# Mutating a minibinder against CheD

The target was the probable chemoreceptor glutamine deamidase CheD from Eubacteriales.

Target sequence: MNSCQLRPNHLALGSHEDIFIVRALGSGIVVCLYDEALKTGGMAYTLFPDSRKAKESNPEDRLKYVDTALEALLEGLLEKGARLERLWAKVIGGAKIFRFADKLENGDIGKQNIEAARRWLREKAIPIKAEDTGDSFGRTVYFYLKTGKAEISAVNNYKYNL

Starting binder sequence: HLTPAENRIRIADSVDMARQFLAFLDYNGPGPGEAQRLIDRHLELVRRAFPDNPELIREVEKVFQ

Computed backbone of the complex, before any changes:
């Protein structure tokens, strides 16, 4: 049994007894891809929707952005023998956490992340099997590679949406 | 009432959220004055959310310097 907690802007690929964990998931997004025939999948955890809209000083990290992180995740799965036509997805996160910053151009980053994930998956024709997105609370996610099951719980009573 | 282990998790989660907020500010690119005002607002909200947890508040404050 191999468990791994993913940090923001990381991905992991696995199978068998692997368990991928994300804690304190706020406005970032987690996308799980799974090939049931191969019993192999992966998870990407990324904070921002689109590399082309970034104003930050270090935009080179593919894994910071939904579009480029999901492309990397798919590439890795295909290298492991997964087939695009067998993949399904689960999309988790995208909460509205930083309401006090709504004036910023990308103030509702959670909504943008959800939309970016949905758009990328649609363009790849990968069906979304389940979603648990939005709202204003954090999430903890366990993704079980043995089955493709995702378990999600609210993260304590802490909220930023004043 | 939190056990010490539960409190460590709460602190770690709050520190993680503060780091995510810094990344959010970097992504949006506000000027230094606006960035500092938003940091101060974040800290105010943390203090209101956890008024009886000074260790948590100190650990979050460290993220912002």
């Amino acid at each position: 049994m191999n468990s791994c907690q993913l940090r923001p802007n990381h991905l992991a690929l696995g199978s068998h007894e692997d368990i991928f964990i994300v804690r304190a998931l706020g406005s970032g997004i987690v996308v799980c891809l799974y090939d049931e025939a191969l019993k192999t999948g992966g998870m990407a955890y990324t904070l921002f929707p689109d590399s082309r809209k970034a104003k930050e000083s270090n935009p080179e990290d593919r894994l910071k952005y939904v579009d480029t992180a999901l492309e990397a995740l798919l590439e890795g799965l295909l290298e492991k023998g997964a087939r695009l036509e067998r993949l399904w997805a689960k999309v988790i996160g995208g909460a509205k956490i930083f309401r006090f910053a709504d004036k910023l151009e990308n103030g509702d980053i959670g909504k943008q992340n959800i939309e970016a994930a949905r758009r990328w998956l649609r363009e790849k024709a990968i069906p979304i099997k389940a979603e648990d997105t939005g709202d204003s609370f954090g999430r903890t996610v366990y993704f079980y590679l043995k089955t493709g099951k995702a378990e999600i719980s609210a993260v304590n009573n802490y909220k930023y949406n004043l | 009432h939190l056990t010490p282990a539960e409190n460590r998790i709460r602190i770690a989660d709050s520190v993680d959220m503060a780091r995510q907020f810094l990344a959010f500010l970097d992504y949006n690119g506000p000027g230094p004055g606006e960035a500092q005002r938003l940091i101060d607002r974040h800290l105010e909200l943390v203090r209101r959310a956890f008024p009886d947890n000074p260790e948590l508040i100190r650990e979050v404050e460290k993220v912002f310097q």

All structures and binding changes described here were computed predictions, not measurements.

Trial 1. M17R+R41V was predicted to weaken binding greatly relative to the starting design, which remained the baseline. Binder Met17 had packed against target Phe98 and Tyr160, and binder Arg41 against target Phe100. The variant could not be placed reliably. A charge among aromatic rings may have been costly, but neither mutation was tested alone.

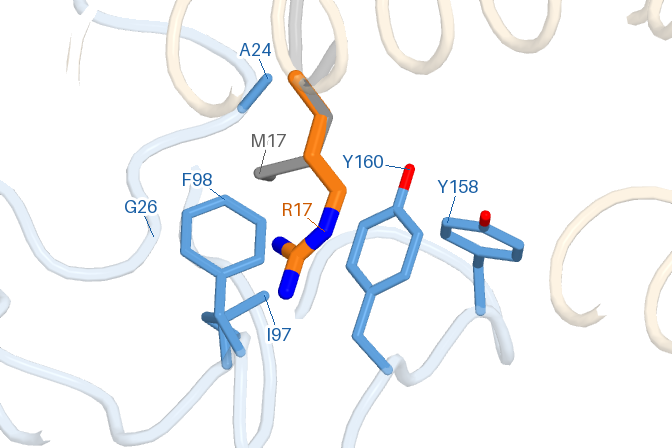
M17R overlaid on the earlier pose near target Phe98 and Tyr160, with the old side chain gray, the new one orange and target residues blue. Only one of the repeated predictions is pictured each time, with dashes for its possible hydrogen bonds; the description keeps to bonds found in a majority of the models.

Trial 2. N28D+R41T weakened predicted binding. Binder Asn28 had touched target Leu104 and hydrogen-bonded to the backbone of target Asn106. Aspartate lacks the amide's hydrogen-bond donor, and threonine might not reach target Phe100, though the variant's uncertain placement left both explanations tentative.

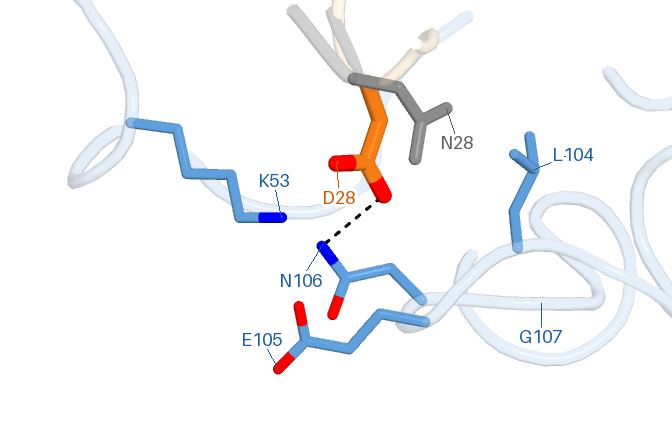
N28D beside target Leu104, Glu105 and Asn106.

Trial 3. With F24W+F50A, binding was predicted to weaken. Binder Phe24 had nestled among target Phe48, Phe98, Ala101, Leu104, Gly107 and Ile109. Tryptophan added a hydrogen bond to the target's Asn106 backbone but left Phe48, while binder Met17 and Leu38 lost packing. Binder position 50 made no lasting contact either way.

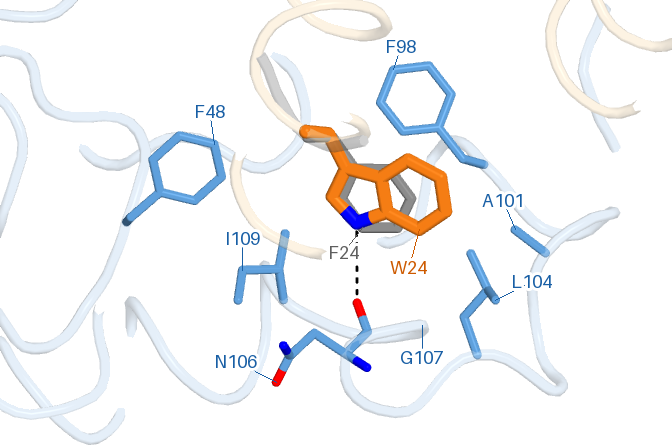
F24W among target Phe48, Phe98, Leu104 and Asn106.

Trial 4. N28E+L38K caused a large drop in predicted binding. Binder Leu38, on the second helix, had covered target Phe100, Ala101 and Leu104, the last shared with binder Asn28. No dependable pose emerged, perhaps because both mutations brought charge to a largely nonpolar patch.

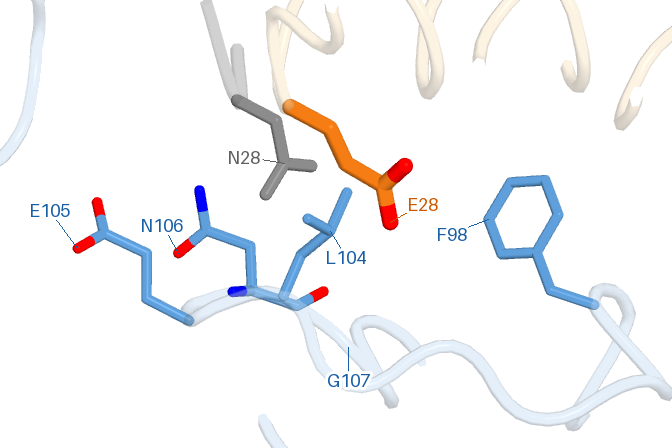
N28E near target Leu104, Glu105 and Asn106.

Trial 5. D13S+E34D was predicted to weaken binding. Serine gave up binder Asp13's salt bridge to target Arg23 and its packing on target Ala24, whose backbone also lost a hydrogen bond from binder Gln20. Binder position 34 had no steady contact, making D13S the likelier cause.

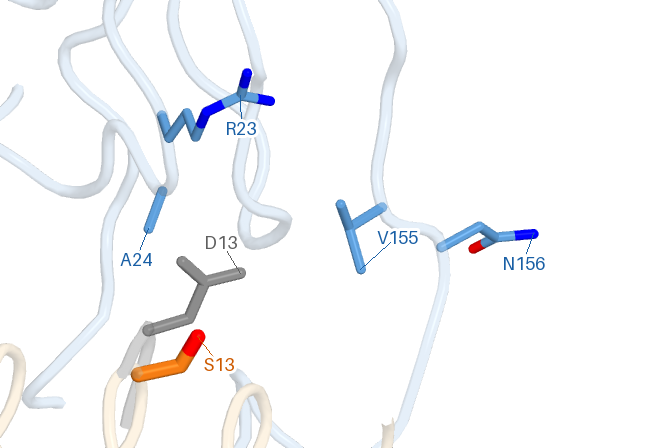
D13S beside target Arg23 and Ala24.

Trial 6. Predicted binding fell with Q20M+L45V. Binder Gln20 had hydrogen-bonded to target Tyr45 and the Ala24 backbone. Methionine kept contact with target Leu47 and reached Pro8, but made neither bond. At binder position 45, valine retained target Phe100 and exchanged Leu162 for Tyr160. The new packing apparently did not repay these losses.

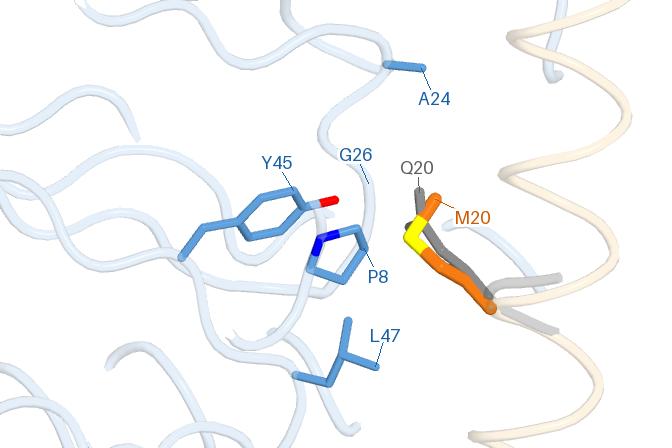
Q20M among target Pro8, Ala24, Tyr45 and Leu47.

Trial 7. F24W alone was predicted to weaken binding. Tryptophan kept all of phenylalanine's partners and bonded to the target's Asn106 backbone. However, binder Leu38 lost target Leu104, and binder His42 lost target Phe100. As in trial 3, the larger ring seemed to gain locally at the expense of packing elsewhere.

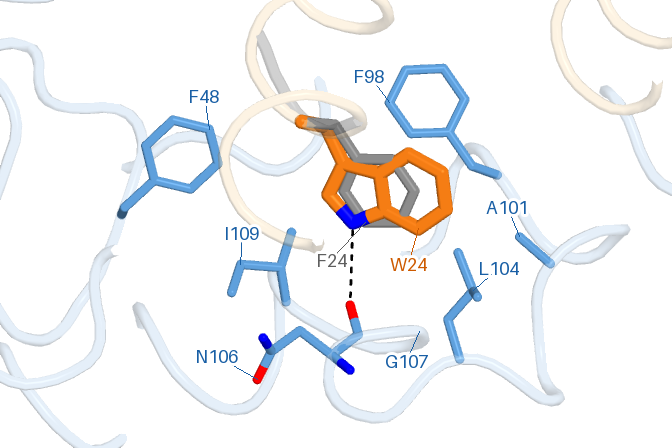
F24W with target Phe48, Phe98, Asn106 and Ile109.

Trial 8. Q20K+Y27N sharply weakened predicted binding. Binder Tyr27 had spread across target Phe48, Pro49, Ala54, Tyr65, Asn106 and Ile109. The variant had no trustworthy pose, so losing this broad ring and disturbing binder Gln20's hydrogen bonds both remained plausible causes.

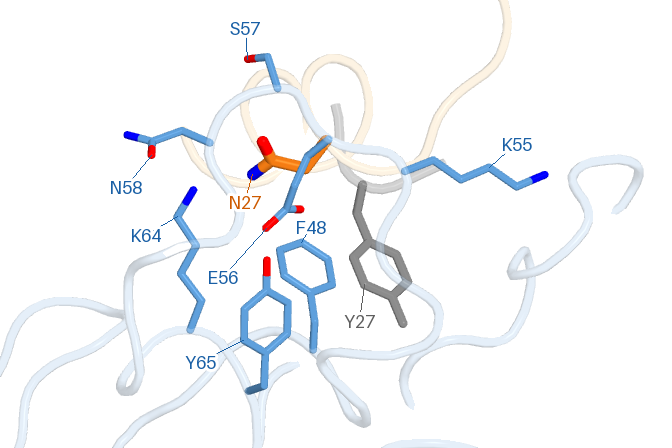
Y27N overlaid on the earlier pose near target Phe48, Lys55 and Tyr65.

Trial 9. M17Y+Q20W was predicted to weaken binding severely. Binder Met17 had lain against target Phe98 and Tyr160, and binder Gln20 against target Leu47. Two bulky rings a helical turn apart may have crowded the interface, but the modelled complex was too uncertain to show this.

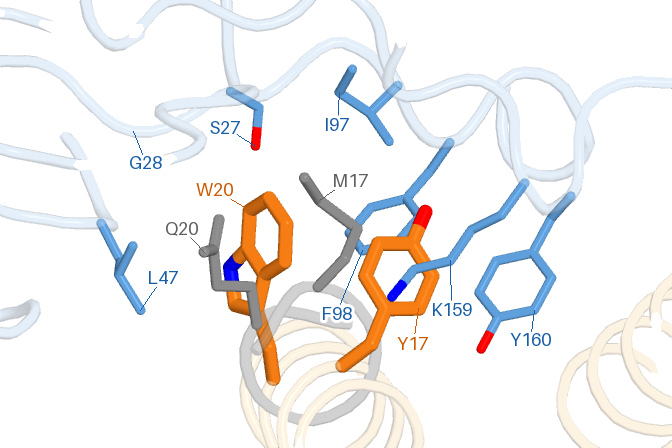
M17Y+Q20W near target Leu47, Ile97, Phe98 and Tyr160.

Trial 10. P30V was predicted to strengthen binding and became the baseline. In the binder's loop, Pro30 had only grazed target Leu104, whereas valine packed against it. This nonpolar contact, or a less constrained backbone, apparently outweighed binder Leu38's loss of contact with target Ala101 and Leu104.

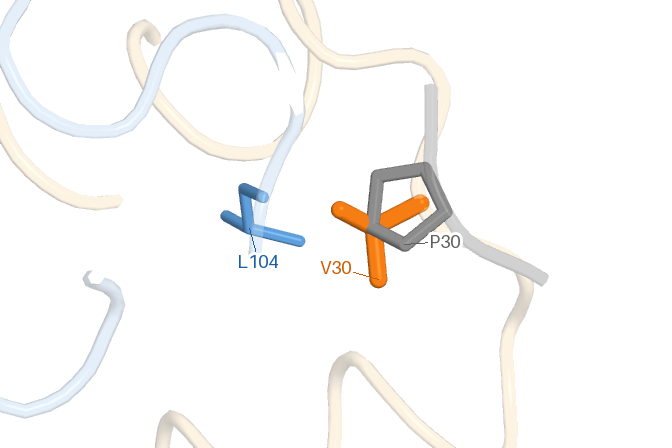
P30V beside target Leu104.

Trial 11. H42Y+V46L strengthened predicted binding, and both mutations were carried forward. In the baseline, binder His42 had merely brushed target Phe98, Phe100 and Tyr160. Tyrosine settled against both phenylalanines, suggesting a better aromatic fit. Binder position 46 made no steady target contact, though leucine could have helped within the binder.

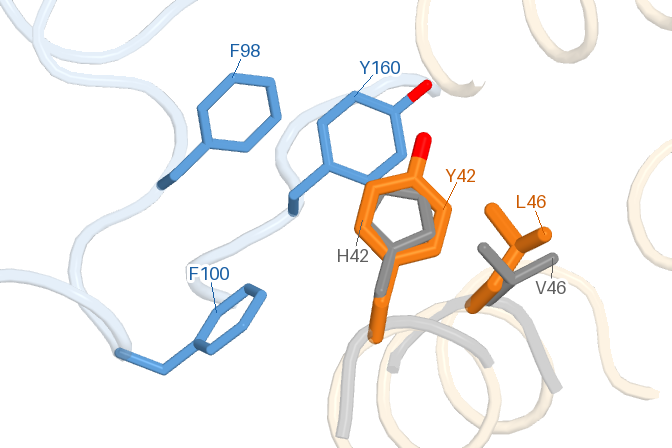
H42Y+V46L with target Phe98, Phe100 and Tyr160.

Trial 12. Y27E was predicted to weaken binding greatly. In this baseline, binder Tyr27 had packed against target Phe48, Lys53, Ala54, Asn106 and Ile109, and hydrogen-bonded to the target backbone at Asp50 and Lys55. The variant found no convincing pose, probably because a carboxylate could not replace the ring's broad surface.

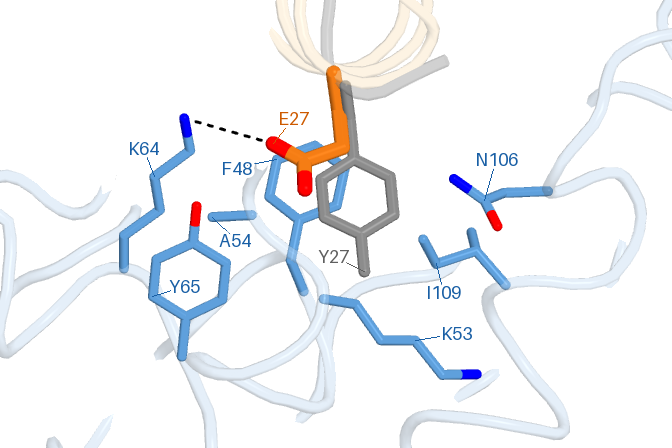
Y27E among target Phe48, Lys53, Asn106 and Ile109.

Trial 13. Predicted binding dropped steeply with A23N+N28W. At binder position 23, asparagine kept target Phe48 and added Leu47. Tryptophan reached target Ile109 but abandoned Leu104 and Asn106, including the backbone hydrogen bond. Binder Phe24 and Tyr27 also lost contacts with that target loop, suggesting that the added bulk disturbed its fit.

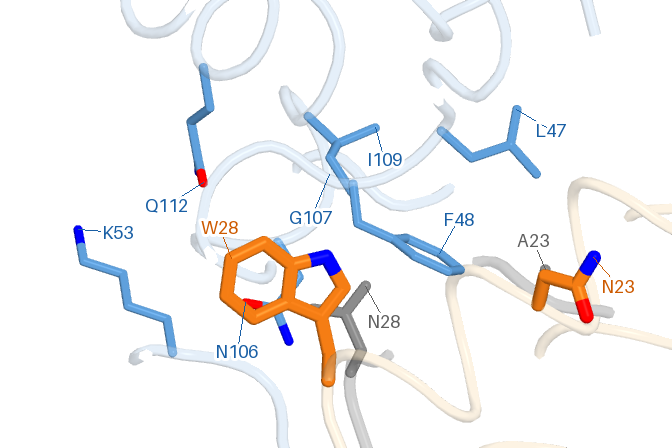
A23N+N28W near target Leu47, Phe48, Asn106 and Ile109.

Trial 14. R10S was predicted to weaken binding. Binder Arg10 had rested on target Asn157, while the short serine only skimmed target Arg23. Binder Gln20 also lost its bond to target Ala24, so the long side chain may have helped position the first helix.

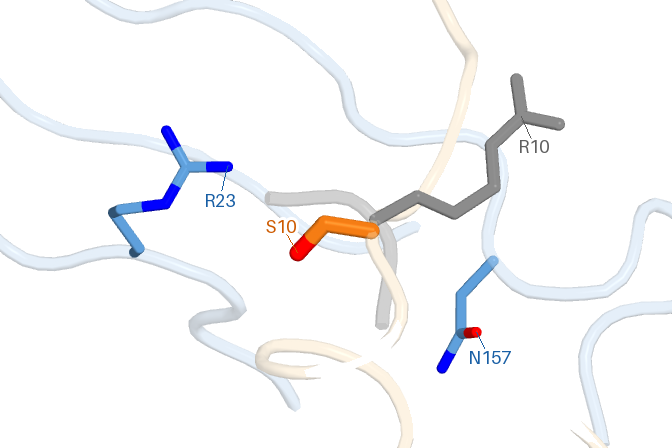
R10S with target Arg23 and Asn157.

Trial 15. D16E+Y42Q lowered predicted binding. Binder Asp16 had scarcely met the target, and glutamate gained packing on target Pro8. However, binder Gln42 lost target Phe98 and Phe100, and binder Gln20 lost its bond to target Ala24. This supported a ring at binder position 42 without isolating its effect.

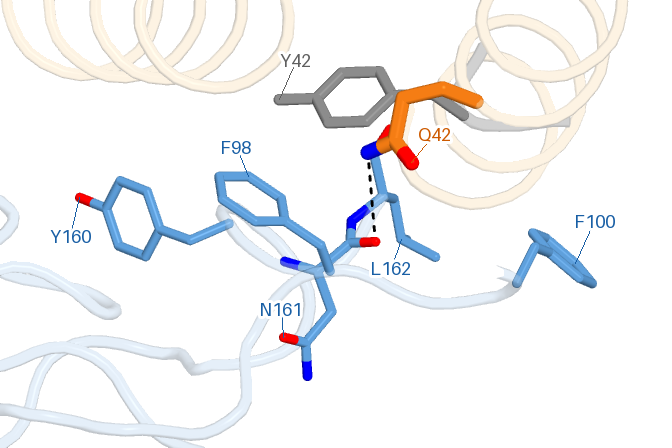
Y42Q near target Phe98, Phe100 and Tyr160.

Trial 16. For D13Y+N28F, the prediction was weaker binding. Binder Tyr13 touched target Ala24 and Val155, and binder Phe28 touched target Glu105 and Ile109. The salt bridge to target Arg23 and the hydrogen bond to target Asn106 both vanished, and binder Met17 lost its aromatic partners. Rings seemed poor substitutes for these polar contacts.

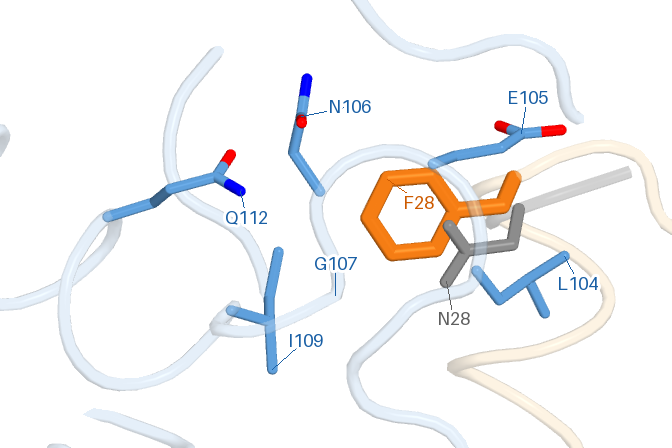
N28F beside target Glu105, Asn106 and Ile109.

Trial 17. D13E was predicted to weaken binding. Binder Glu13 kept target Ala24 and made a backbone hydrogen bond to target Tyr158, but lost the salt bridge to target Arg23. Binder Met17 also left target Tyr160. Because the charge was unchanged, side-chain length probably mattered.

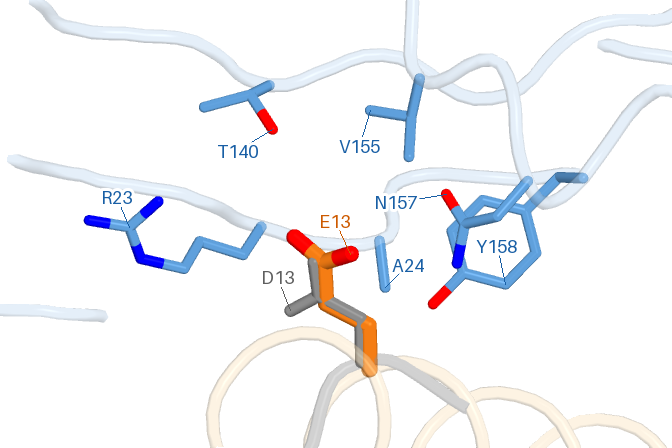
D13E near target Arg23, Ala24 and Tyr158.

Trial 18. M17Y+G33E was predicted to strengthen binding, and both mutations were kept. At binder position 17, tyrosine retained target Ala24 and Tyr160 and traded Gly26 and Phe98 for Ile97. Binder Gln20 lost its bond to target Tyr45. Binder Glu33 had no regular target partner but may have steadied the second helix, so neither mutation earned sole credit. Tyrosine's acceptance here pointed to Q20W or the earlier background as the difficulty in trial 9.

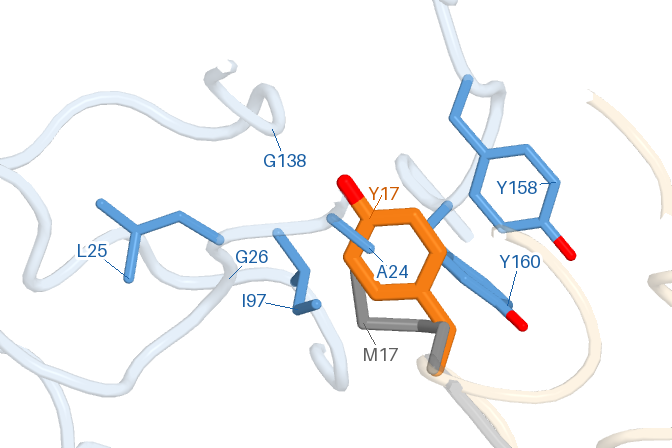
M17Y among target Ala24, Ile97 and Tyr160.

The best design carried M17Y+P30V+G33E+H42Y+V46L. Its interface was modelled with confidence, and it was predicted to bind far more strongly than the start.

Final binder sequence: HLTPAENRIRIADSVDYARQFLAFLDYNGVGPEEAQRLIDRYLELLRRAFPDNPELIREVEKVFQ

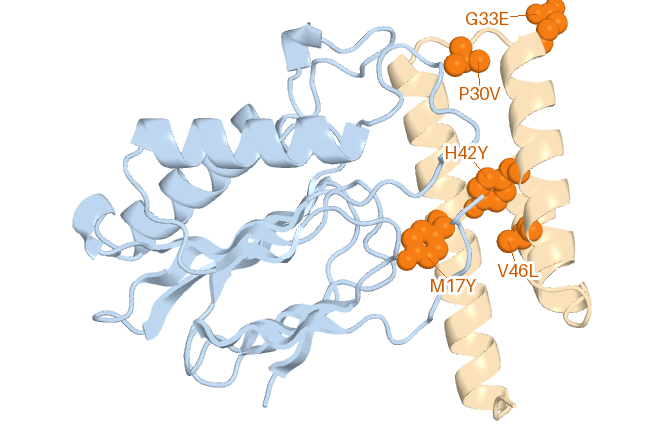
The final complex, with the target pale blue, the binder pale orange and side chains that differ from the start as orange spheres.

Overall, the predictions favored nonpolar and aromatic cover for the target's surface from Ile97 to Ile109 and for its Phe48. On the binder's first helix, Tyr17, Phe21, Phe24 and Tyr27 supplied this, with phenylalanine preferred to tryptophan at position 24. Binder Val30 covered target Leu104, while binder Leu38, Arg41, Tyr42 and Leu45 gathered around target Phe100.

They also favored well-fitted polar side chains on the binder: Asp13 for target Arg23, Gln20 for the target's Ala24 backbone, and Asn28 for its Asn106 backbone, along with a long Arg10 reaching target Asn157. They disfavored new charges in the nonpolar contacts, loss of the binder's Tyr27 ring, a longer acid at binder position 13, and bulky rings at binder positions 20 and 28, although those two positions were only ever mutated alongside others.